Scientist: A lone phenylalanine sits on a strand beside a helix rich in glutamates, and together they mark the site on our target, a PaaI family thioesterase. The starting design is a 65-residue minibinder that meets it with two helices.

The target sequence is: MNKEQWEQEVLRFEAEYEDDSPFDRKLERVFYGCNFEEQRISHRFAAQPWQKNERGDVHGGIISSMFDSAIGLTAIFAAGWREATTIDLNVSFLRPLDGDSHAIIHTYIVKNGRSIIRLRGEMICEESGKLVATATGSWFPL

The starting binder is: GRSASDERRDEAARFFRRVAKILRIIRFIAKSADPDDPANRAKRRDQIRVLAAILIRLIARYRQR

Predicted starting complex, target first:
Amino acid sequence: MNKEQWEQEVLRFEAEYEDDSPFDRKLERVFYGCNFEEQRISHRFAAQPWQKNERGDVHGGIISSMFDSAIGLTAIFAAGWREATTIDLNVSFLRPLDGDSHAIIHTYIVKNGRSIIRLRGEMICEESGKLVATATGSWFPL
Amino acid sequence: GRSASDERRDEAARFFRRVAKILRIIRFIAKSADPDDPANRAKRRDQIRVLAAILIRLIARYRQR
């Protein structure tokens, strides 16, 4: 696919793929753009009150869940709209994510193999512009 | 089991979530348009047309239930 075809396919996927998981719905993932050259799909999450730790920052388990949700959806796209399951997800926490902020996750398709799709992710705090976490992961198409 | 009114309620909820999702994507694309770049504007217009067609079909199918 060329740039226009790929980016239109991403939009069609984001509009038409039914993600009916109660957990993913509760995270409230929102499309935030894509880029063919980077093989990137981006998503935005608004931090929610139930996600805060005692310090008022987003709990690390929730940050990991946001990565799983965004990277997993991108893996499904890369698999040709096939369901895909998480094989591994490694998250490195670099800065707190303020519990009243928004997370932007940029997911990059590193390798689209027949059996394993390899991806990486970056989480940026929208308000500060700072990198707050990174992730790597592998997904298996079912 | 589940009642017929529960099923209608679930179908309505799914429909409105999907409509809201498509509208958010359209809004994002519209905000991303560069008014000083004709190629970017044309690209964003074409993307919105695709999404609008999907939305119209979704609404038409829901109304036929």

Colleague: Every structure and every effect on binding here comes from computation, not measurement. Each step mutates the binder and is compared with the template, meaning the best design so far.

Scientist: The first mutation is Ile22→Arg, in the binder's first helix, where the isoleucine rests against target Ala15. What happens?

Colleague: It underperforms badly in silico, and no reliable bound arrangement emerges. Alanine offers just a methyl group, so a long, charged side chain probably suits neither the space nor the chemistry. Ile22 stays.

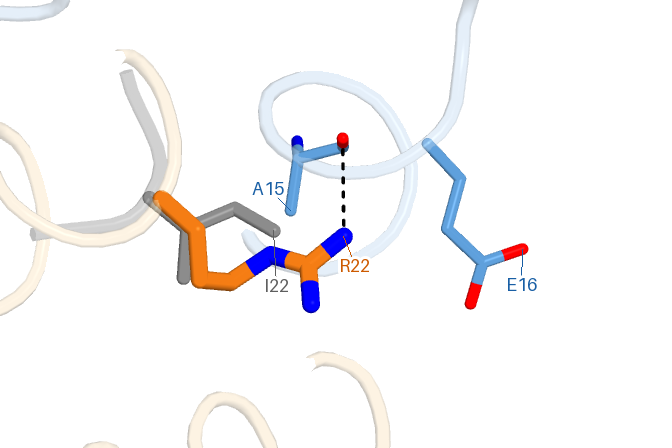
Ile22→Arg beside target Ala15 and Glu16, with the old side chain in gray, the new one in orange and target residues in blue. Here and below, any dashes link polar atoms that lie close in one sampled model; the text counts only contacts that most of the models share.

Scientist: What about Arg14→Leu + Arg18→Tyr? In the same helix, Arg14 only grazes target Glu18 and Asp20, while Arg18 lies against Glu18 and forms a salt bridge with it.

Colleague: That is a large predicted loss, so both arginines remain. The complex cannot be modelled with confidence. Removing positive charge beside an acidic loop may be the cause, but the two effects cannot be separated.

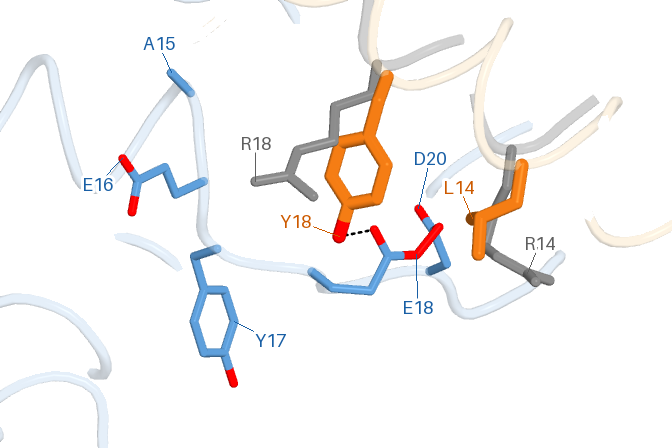
Arg14→Leu + Arg18→Tyr near target Ala15, Glu16, Tyr17, Glu18 and Asp20.

Scientist: Farther along that helix, binder Phe28 covers the target's strand at Phe31, Tyr32 and Gly33. How does Phe28→Met fare?

Colleague: Predicted affinity is about level, and the template is unchanged. Methionine keeps only the Tyr32 contact, but its long, flexible, nonpolar side chain may be an adequate substitute for the ring.

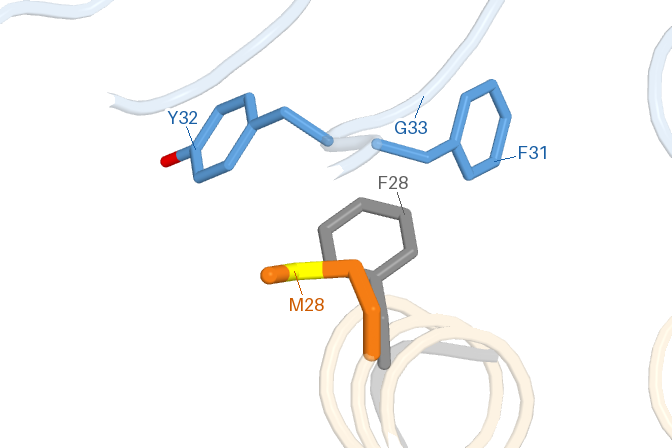
Phe28→Met with target Phe31, Tyr32 and Gly33.

Scientist: Binder Glu7, early in the first helix, has no lasting contact with the target. What does Glu7→Arg do?

Colleague: It outperforms the template in silico and is carried forward. Arg7 makes no lasting contact either, but binder Arg14 gains a salt bridge to target Glu18. The effect looks indirect: the charge reversal may favor this acidic site, or shift how nearby side chains settle.

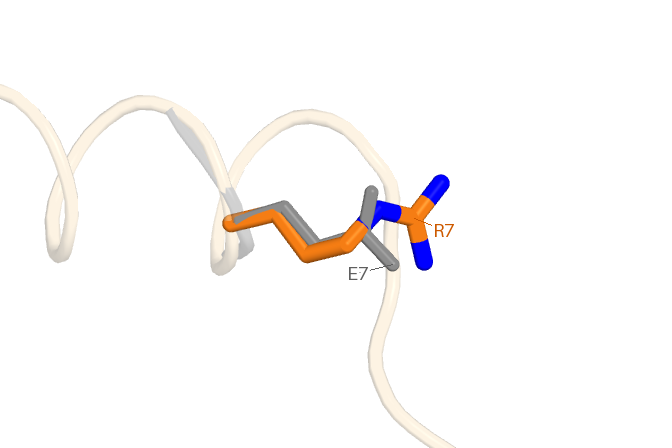
Glu7→Arg on the binder, with no target residue near enough to be drawn.

Scientist: In this new template, binder Arg18 simply leans on target Glu18. And with Arg18→Lys?

Colleague: Predicted affinity falls sharply, so arginine stays. Lysine forms a salt bridge with Glu18, yet binder Phe28 loses target Phe31 and Gly33, and binder Ile29 loses target Leu11. In this template, that distant loss of packing probably outweighs the new charge pair.

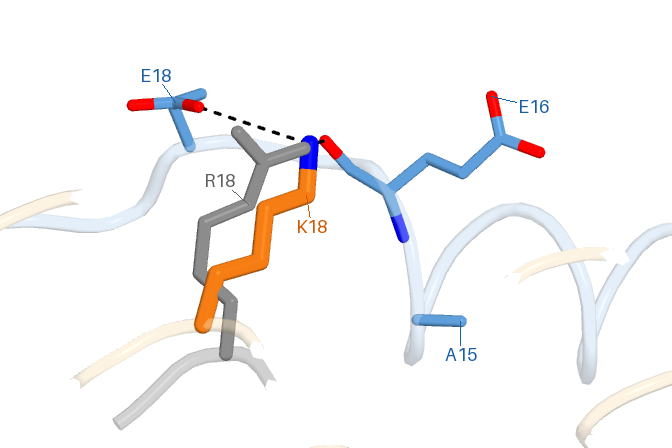
Arg18→Lys near target Ala15, Glu16 and Glu18.

Scientist: Binder Ile25 touches both Glu14 on the target's helix and Phe31 on its strand. What comes of Ile25→Tyr?

Colleague: The mutant is predicted to bind far more weakly and is dropped. Tyrosine keeps those contacts and adds target Val30, but binder Phe28 again parts from Phe31 and Gly33, and binder Ile29 from Leu11. The bulky ring may wedge its neighbors away from the target.

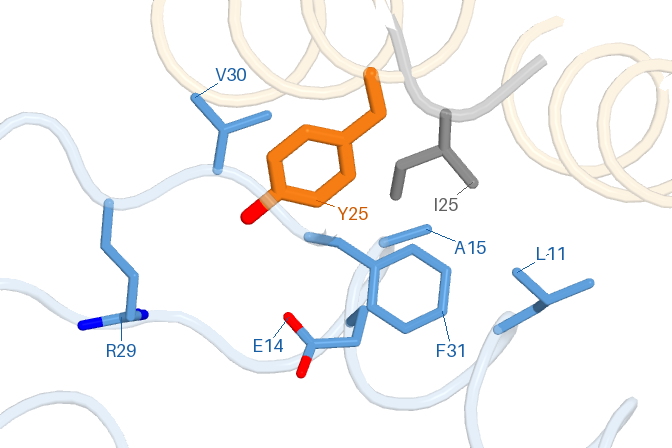
Ile25→Tyr among target Leu11, Glu14, Ala15, Arg29, Val30 and Phe31.

Scientist: Take Phe28→Ala, at the ring that lies across target Phe31, Tyr32 and Gly33. What is the result?

Colleague: A large predicted loss, which leaves Phe28 in place. Alanine merely brushes target Val30 and Phe31, and is presumably too short to bury the strand's surface.

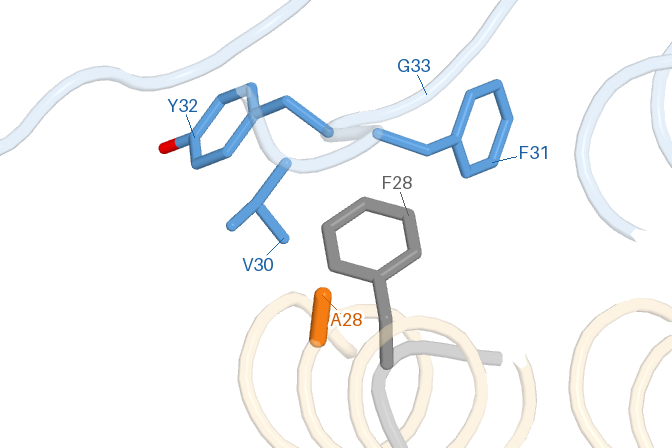
Phe28→Ala with target Val30, Phe31, Tyr32 and Gly33.

Scientist: Back at the binder isoleucine facing target Ala15, how does Ile22→Trp do?

Colleague: In silico it underperforms by a wide margin and is discarded. The binder has no dependable placement on the target. Tryptophan is uncharged yet fares like arginine, which suggests that room is limited here.

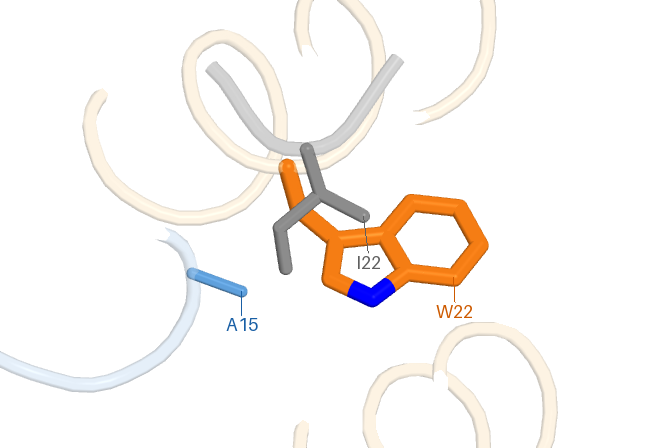
Ile22→Trp opposite target Ala15.

Scientist: And Ile22→Val, at that same contact with Ala15?

Colleague: There is little predicted change, so the template keeps isoleucine. Valine still sits against Ala15, and binder Ile25 now reaches that alanine too. A compact, branched, nonpolar side chain seems sufficient.

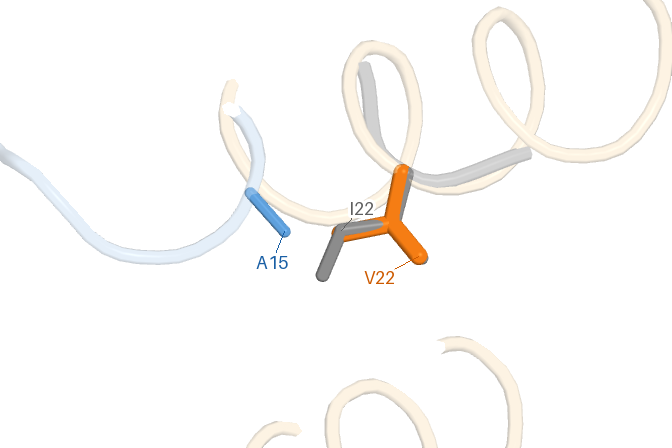
Ile22→Val opposite target Ala15.

Scientist: The next step is Phe28→Tyr + Gln47→Ile. Phe28 has its usual strand contacts, and Gln47, in the binder's second helix, rests on target Leu11. How does the pair do?

Colleague: Predicted affinity falls steeply, and neither is kept. Tyrosine holds the strand contacts, adds target Leu11 and hydrogen-bonds to the backbone of target Cys34. Ile47 leaves Leu11 and only skims target Gln8 and Arg12. Binder Ile54 loses target Ala15, while binder Lys43 moves away from target Lys3. The second helix may be seated less well, though this step alone cannot assign blame.

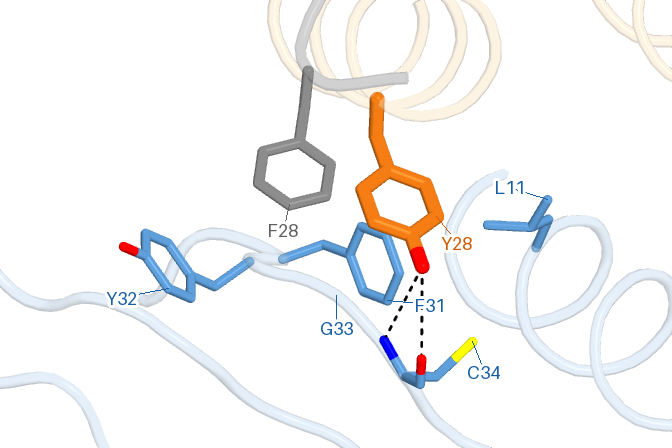
Phe28→Tyr with target Leu11, Phe31, Tyr32, Gly33 and Cys34.

Scientist: Then what does Phe28→Tyr do by itself, against that same strand?

Colleague: It is predicted to bind more weakly, though less drastically than the pair, and is also set aside. The ring still covers target Phe31, Tyr32 and Gly33, and there is a new hydrogen bond to the Tyr32 backbone. That bond may not repay the cost of taking a hydroxyl out of water. The comparison suggests that Gln47→Ile adds to the pair's loss.

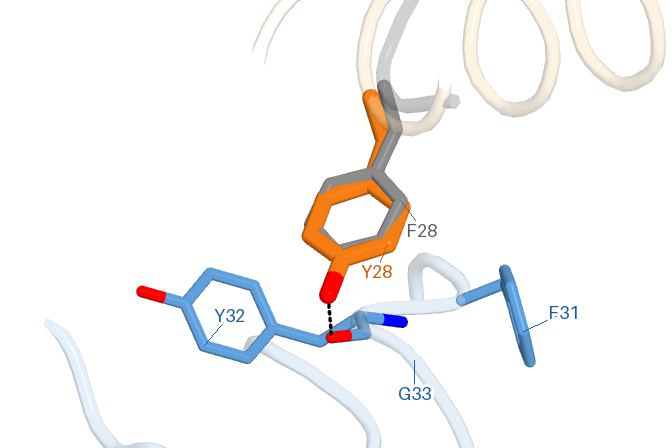
Phe28→Tyr with target Phe31, Tyr32 and Gly33.

Scientist: Binder Lys21, in the first helix, hydrogen-bonds to the backbone of target Glu14 and Tyr17 and lies along Ala15. What about Lys21→Arg?

Colleague: That underperforms in silico, so lysine stays. Arginine bonds to the backbone of Glu14, Ala15 and Tyr17 but gives up the packing against Ala15. Lysine's smaller tip probably fits better where the target's helix ends.

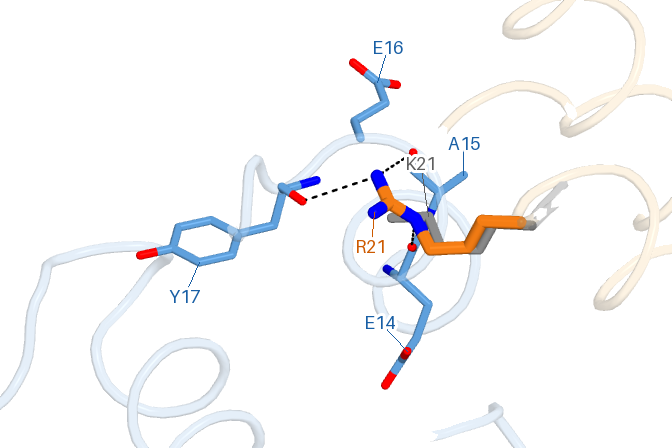
Lys21→Arg near target Glu14, Ala15, Glu16 and Tyr17.

Scientist: Binder Ile25 still contacts target Glu14 and Phe31. What follows from Ile25→Leu?

Colleague: Predicted affinity rises, and this becomes the template. Leucine retains those partners and adds target Ala15. It is the same size as isoleucine but branches farther from the backbone, which may fill the space between helix and strand without the crowding suspected for tyrosine.

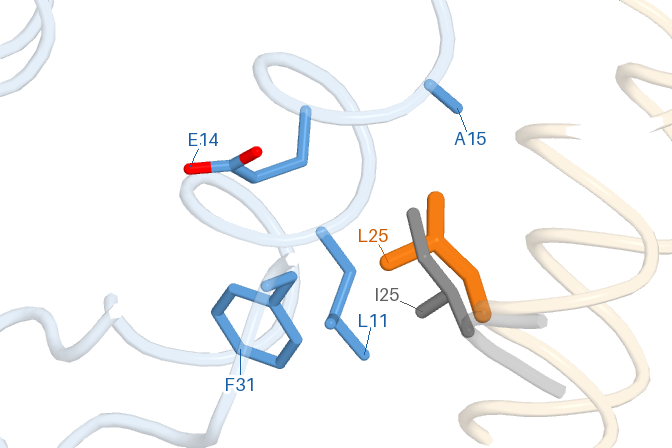
Ile25→Leu among target Leu11, Glu14, Ala15 and Phe31.

Scientist: How about Phe28→Leu, where the ring spans target Phe31, Tyr32 and Gly33?

Colleague: It brings a predicted loss, and Phe28 is retained. Leucine touches Phe31 and Tyr32 but misses Gly33. Contacts alone do not explain why methionine is tolerated and leucine is not. Shape may matter, although the templates also differ.

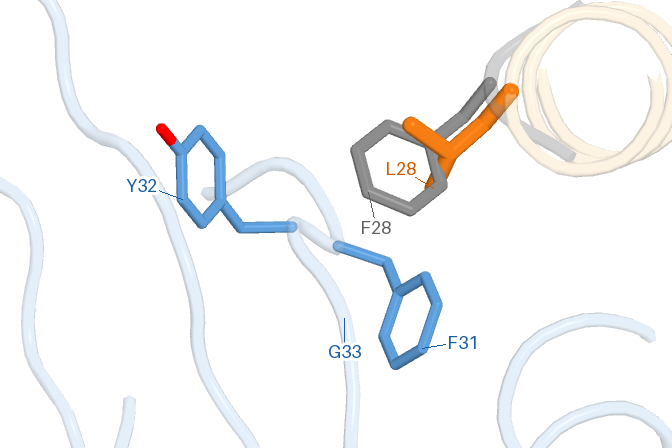
Phe28→Leu with target Phe31, Tyr32 and Gly33.

Scientist: Now Arg17→Lys + Gln47→Leu. Binder Arg17 lies against target Arg25, close to its like charge, and Gln47 meets target Leu11. What is predicted?

Colleague: Far weaker binding is predicted, so the template stands. No trustworthy complex emerges, leaving no contacts to explain the result. Both pairs that make position 47 nonpolar do poorly, but that position is never mutated alone.

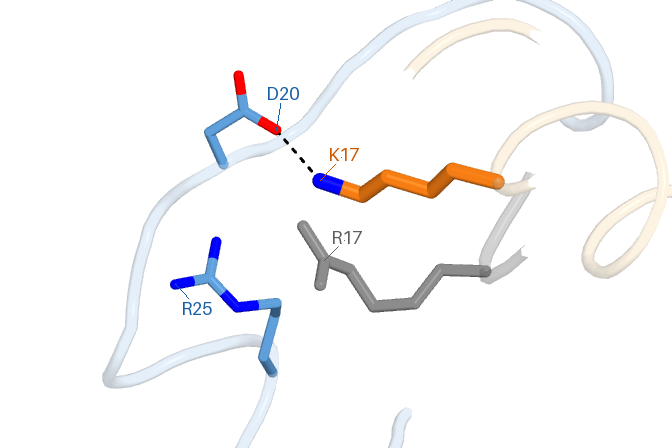
Arg17→Lys near target Asp20 and Arg25.

Scientist: In the second helix, binder Lys43 forms a salt bridge with target Glu7 and sits near target Lys3, while binder Val50 hardly reaches target Gln8 and Arg12. What does Lys43→Tyr + Val50→Leu give?

Colleague: A predicted gain, and both mutations enter the template. Tyr43 lies against target Glu4 and hydrogen-bonds to target Glu7, while Leu50 settles onto Gln8. Relief of the repulsion between lysines and the added packing could each help, so neither mutation gets sole credit.

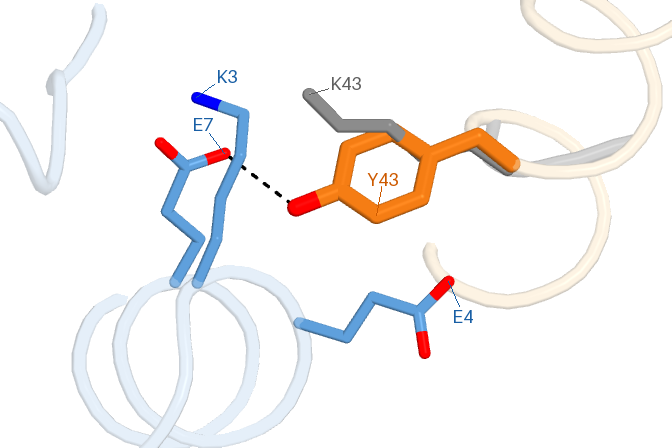
Lys43→Tyr near target Lys3, Glu4 and Glu7.

Scientist: Here binder Arg18 has both packing and a salt bridge with target Glu18. How does Arg18→Lys behave on this template?

Colleague: This time predicted affinity scarcely moves, and arginine is kept. Lysine preserves the salt bridge, without the distant losses seen before. Perhaps the intervening mutations at binder positions 25, 43 and 50 steady the interface. A mutation's effect can depend on its template.

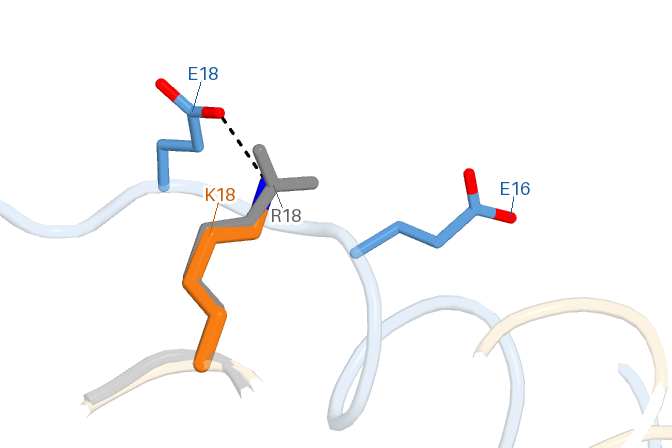
Arg18→Lys near target Glu16 and Glu18.

Scientist: What if that partner of target Glu18 changes by Arg18→His?

Colleague: The two designs are roughly even in silico, so nothing is carried forward. Histidine rests on Glu18 and hydrogen-bonds to the backbone of target Ala15, which may offset the missing salt bridge.

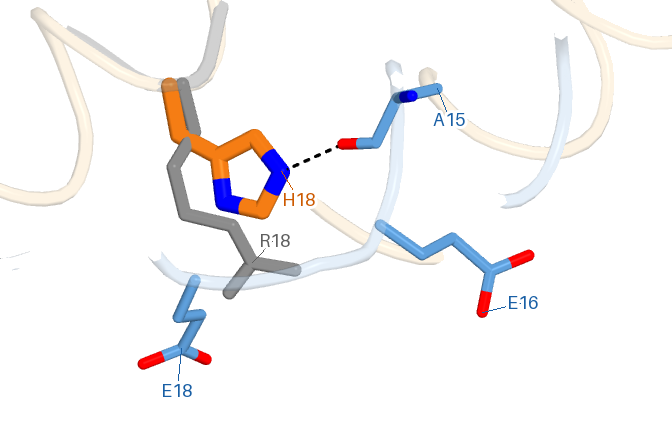
Arg18→His near target Ala15, Glu16 and Glu18.

Scientist: And Arg18→Gln, again opposite target Glu18?

Colleague: It is predicted to bind about as tightly, and the template holds. Glutamine lies against Glu18 and hydrogen-bonds to it. A positive charge seems dispensable here in this template, possibly because binder Arg14 also pairs with that glutamate.

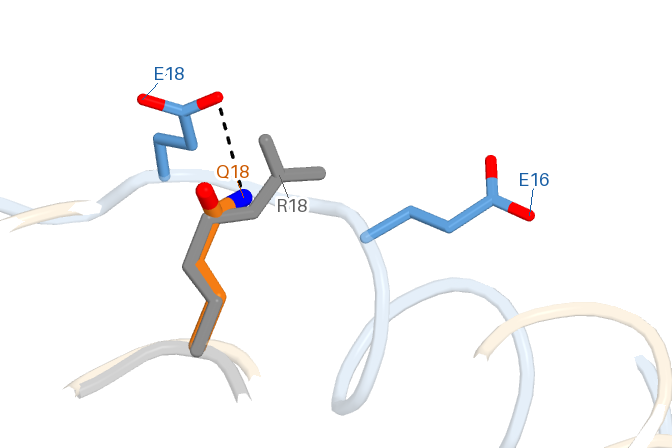
Arg18→Gln near target Glu16 and Glu18.

Scientist: Which design comes out best overall?

Colleague: The one carrying Glu7→Arg + Ile25→Leu + Lys43→Tyr + Val50→Leu. It is predicted to bind far more tightly than the starting binder, and its interface is modelled with confidence.

Its sequence is: GRSASDRRRDEAARFFRRVAKILRLIRFIAKSADPDDPANRAYRRDQIRLLAAILIRLIARYRQR

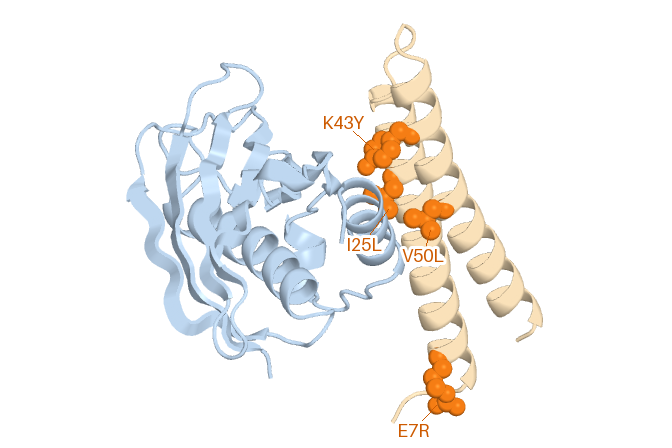
The whole final complex, with the target in pale blue, the binder in pale orange and side chains that differ from the start as orange spheres.

Scientist: So what does this target want from a binder?

Colleague: The predictions favor a closely fitted nonpolar face on the binder's first helix. That means compact isoleucine or valine at 22 over target Ala15, leucine at 25 between target Glu14, Ala15 and Phe31, and phenylalanine at 28 across the strand, with methionine a possible substitute. Beside them, lysine is preferred at 21 for bonding to the target's backbone.

Around that core, they favor arginine over glutamate at binder position 7, and positive or polar side chains facing target Glu18. Binder position 18 accepts lysine, histidine or glutamine in the final template, though lysine is costly in an earlier one. On the second helix, Tyr43 and Leu50 are favored as a pair. Binder Ile29, Gln47 and Leu51 cover target Leu11, and binder Ile54 lies on the same target helix, but their individual preferences remain untested.

The predictions argue against bulky residues at binder position 22, tyrosine at 25, alanine, leucine or tyrosine at 28, and swapping both Arg14 and Arg18 for hydrophobic residues. Near the core, they reward a good fit more than an extra hydrogen bond.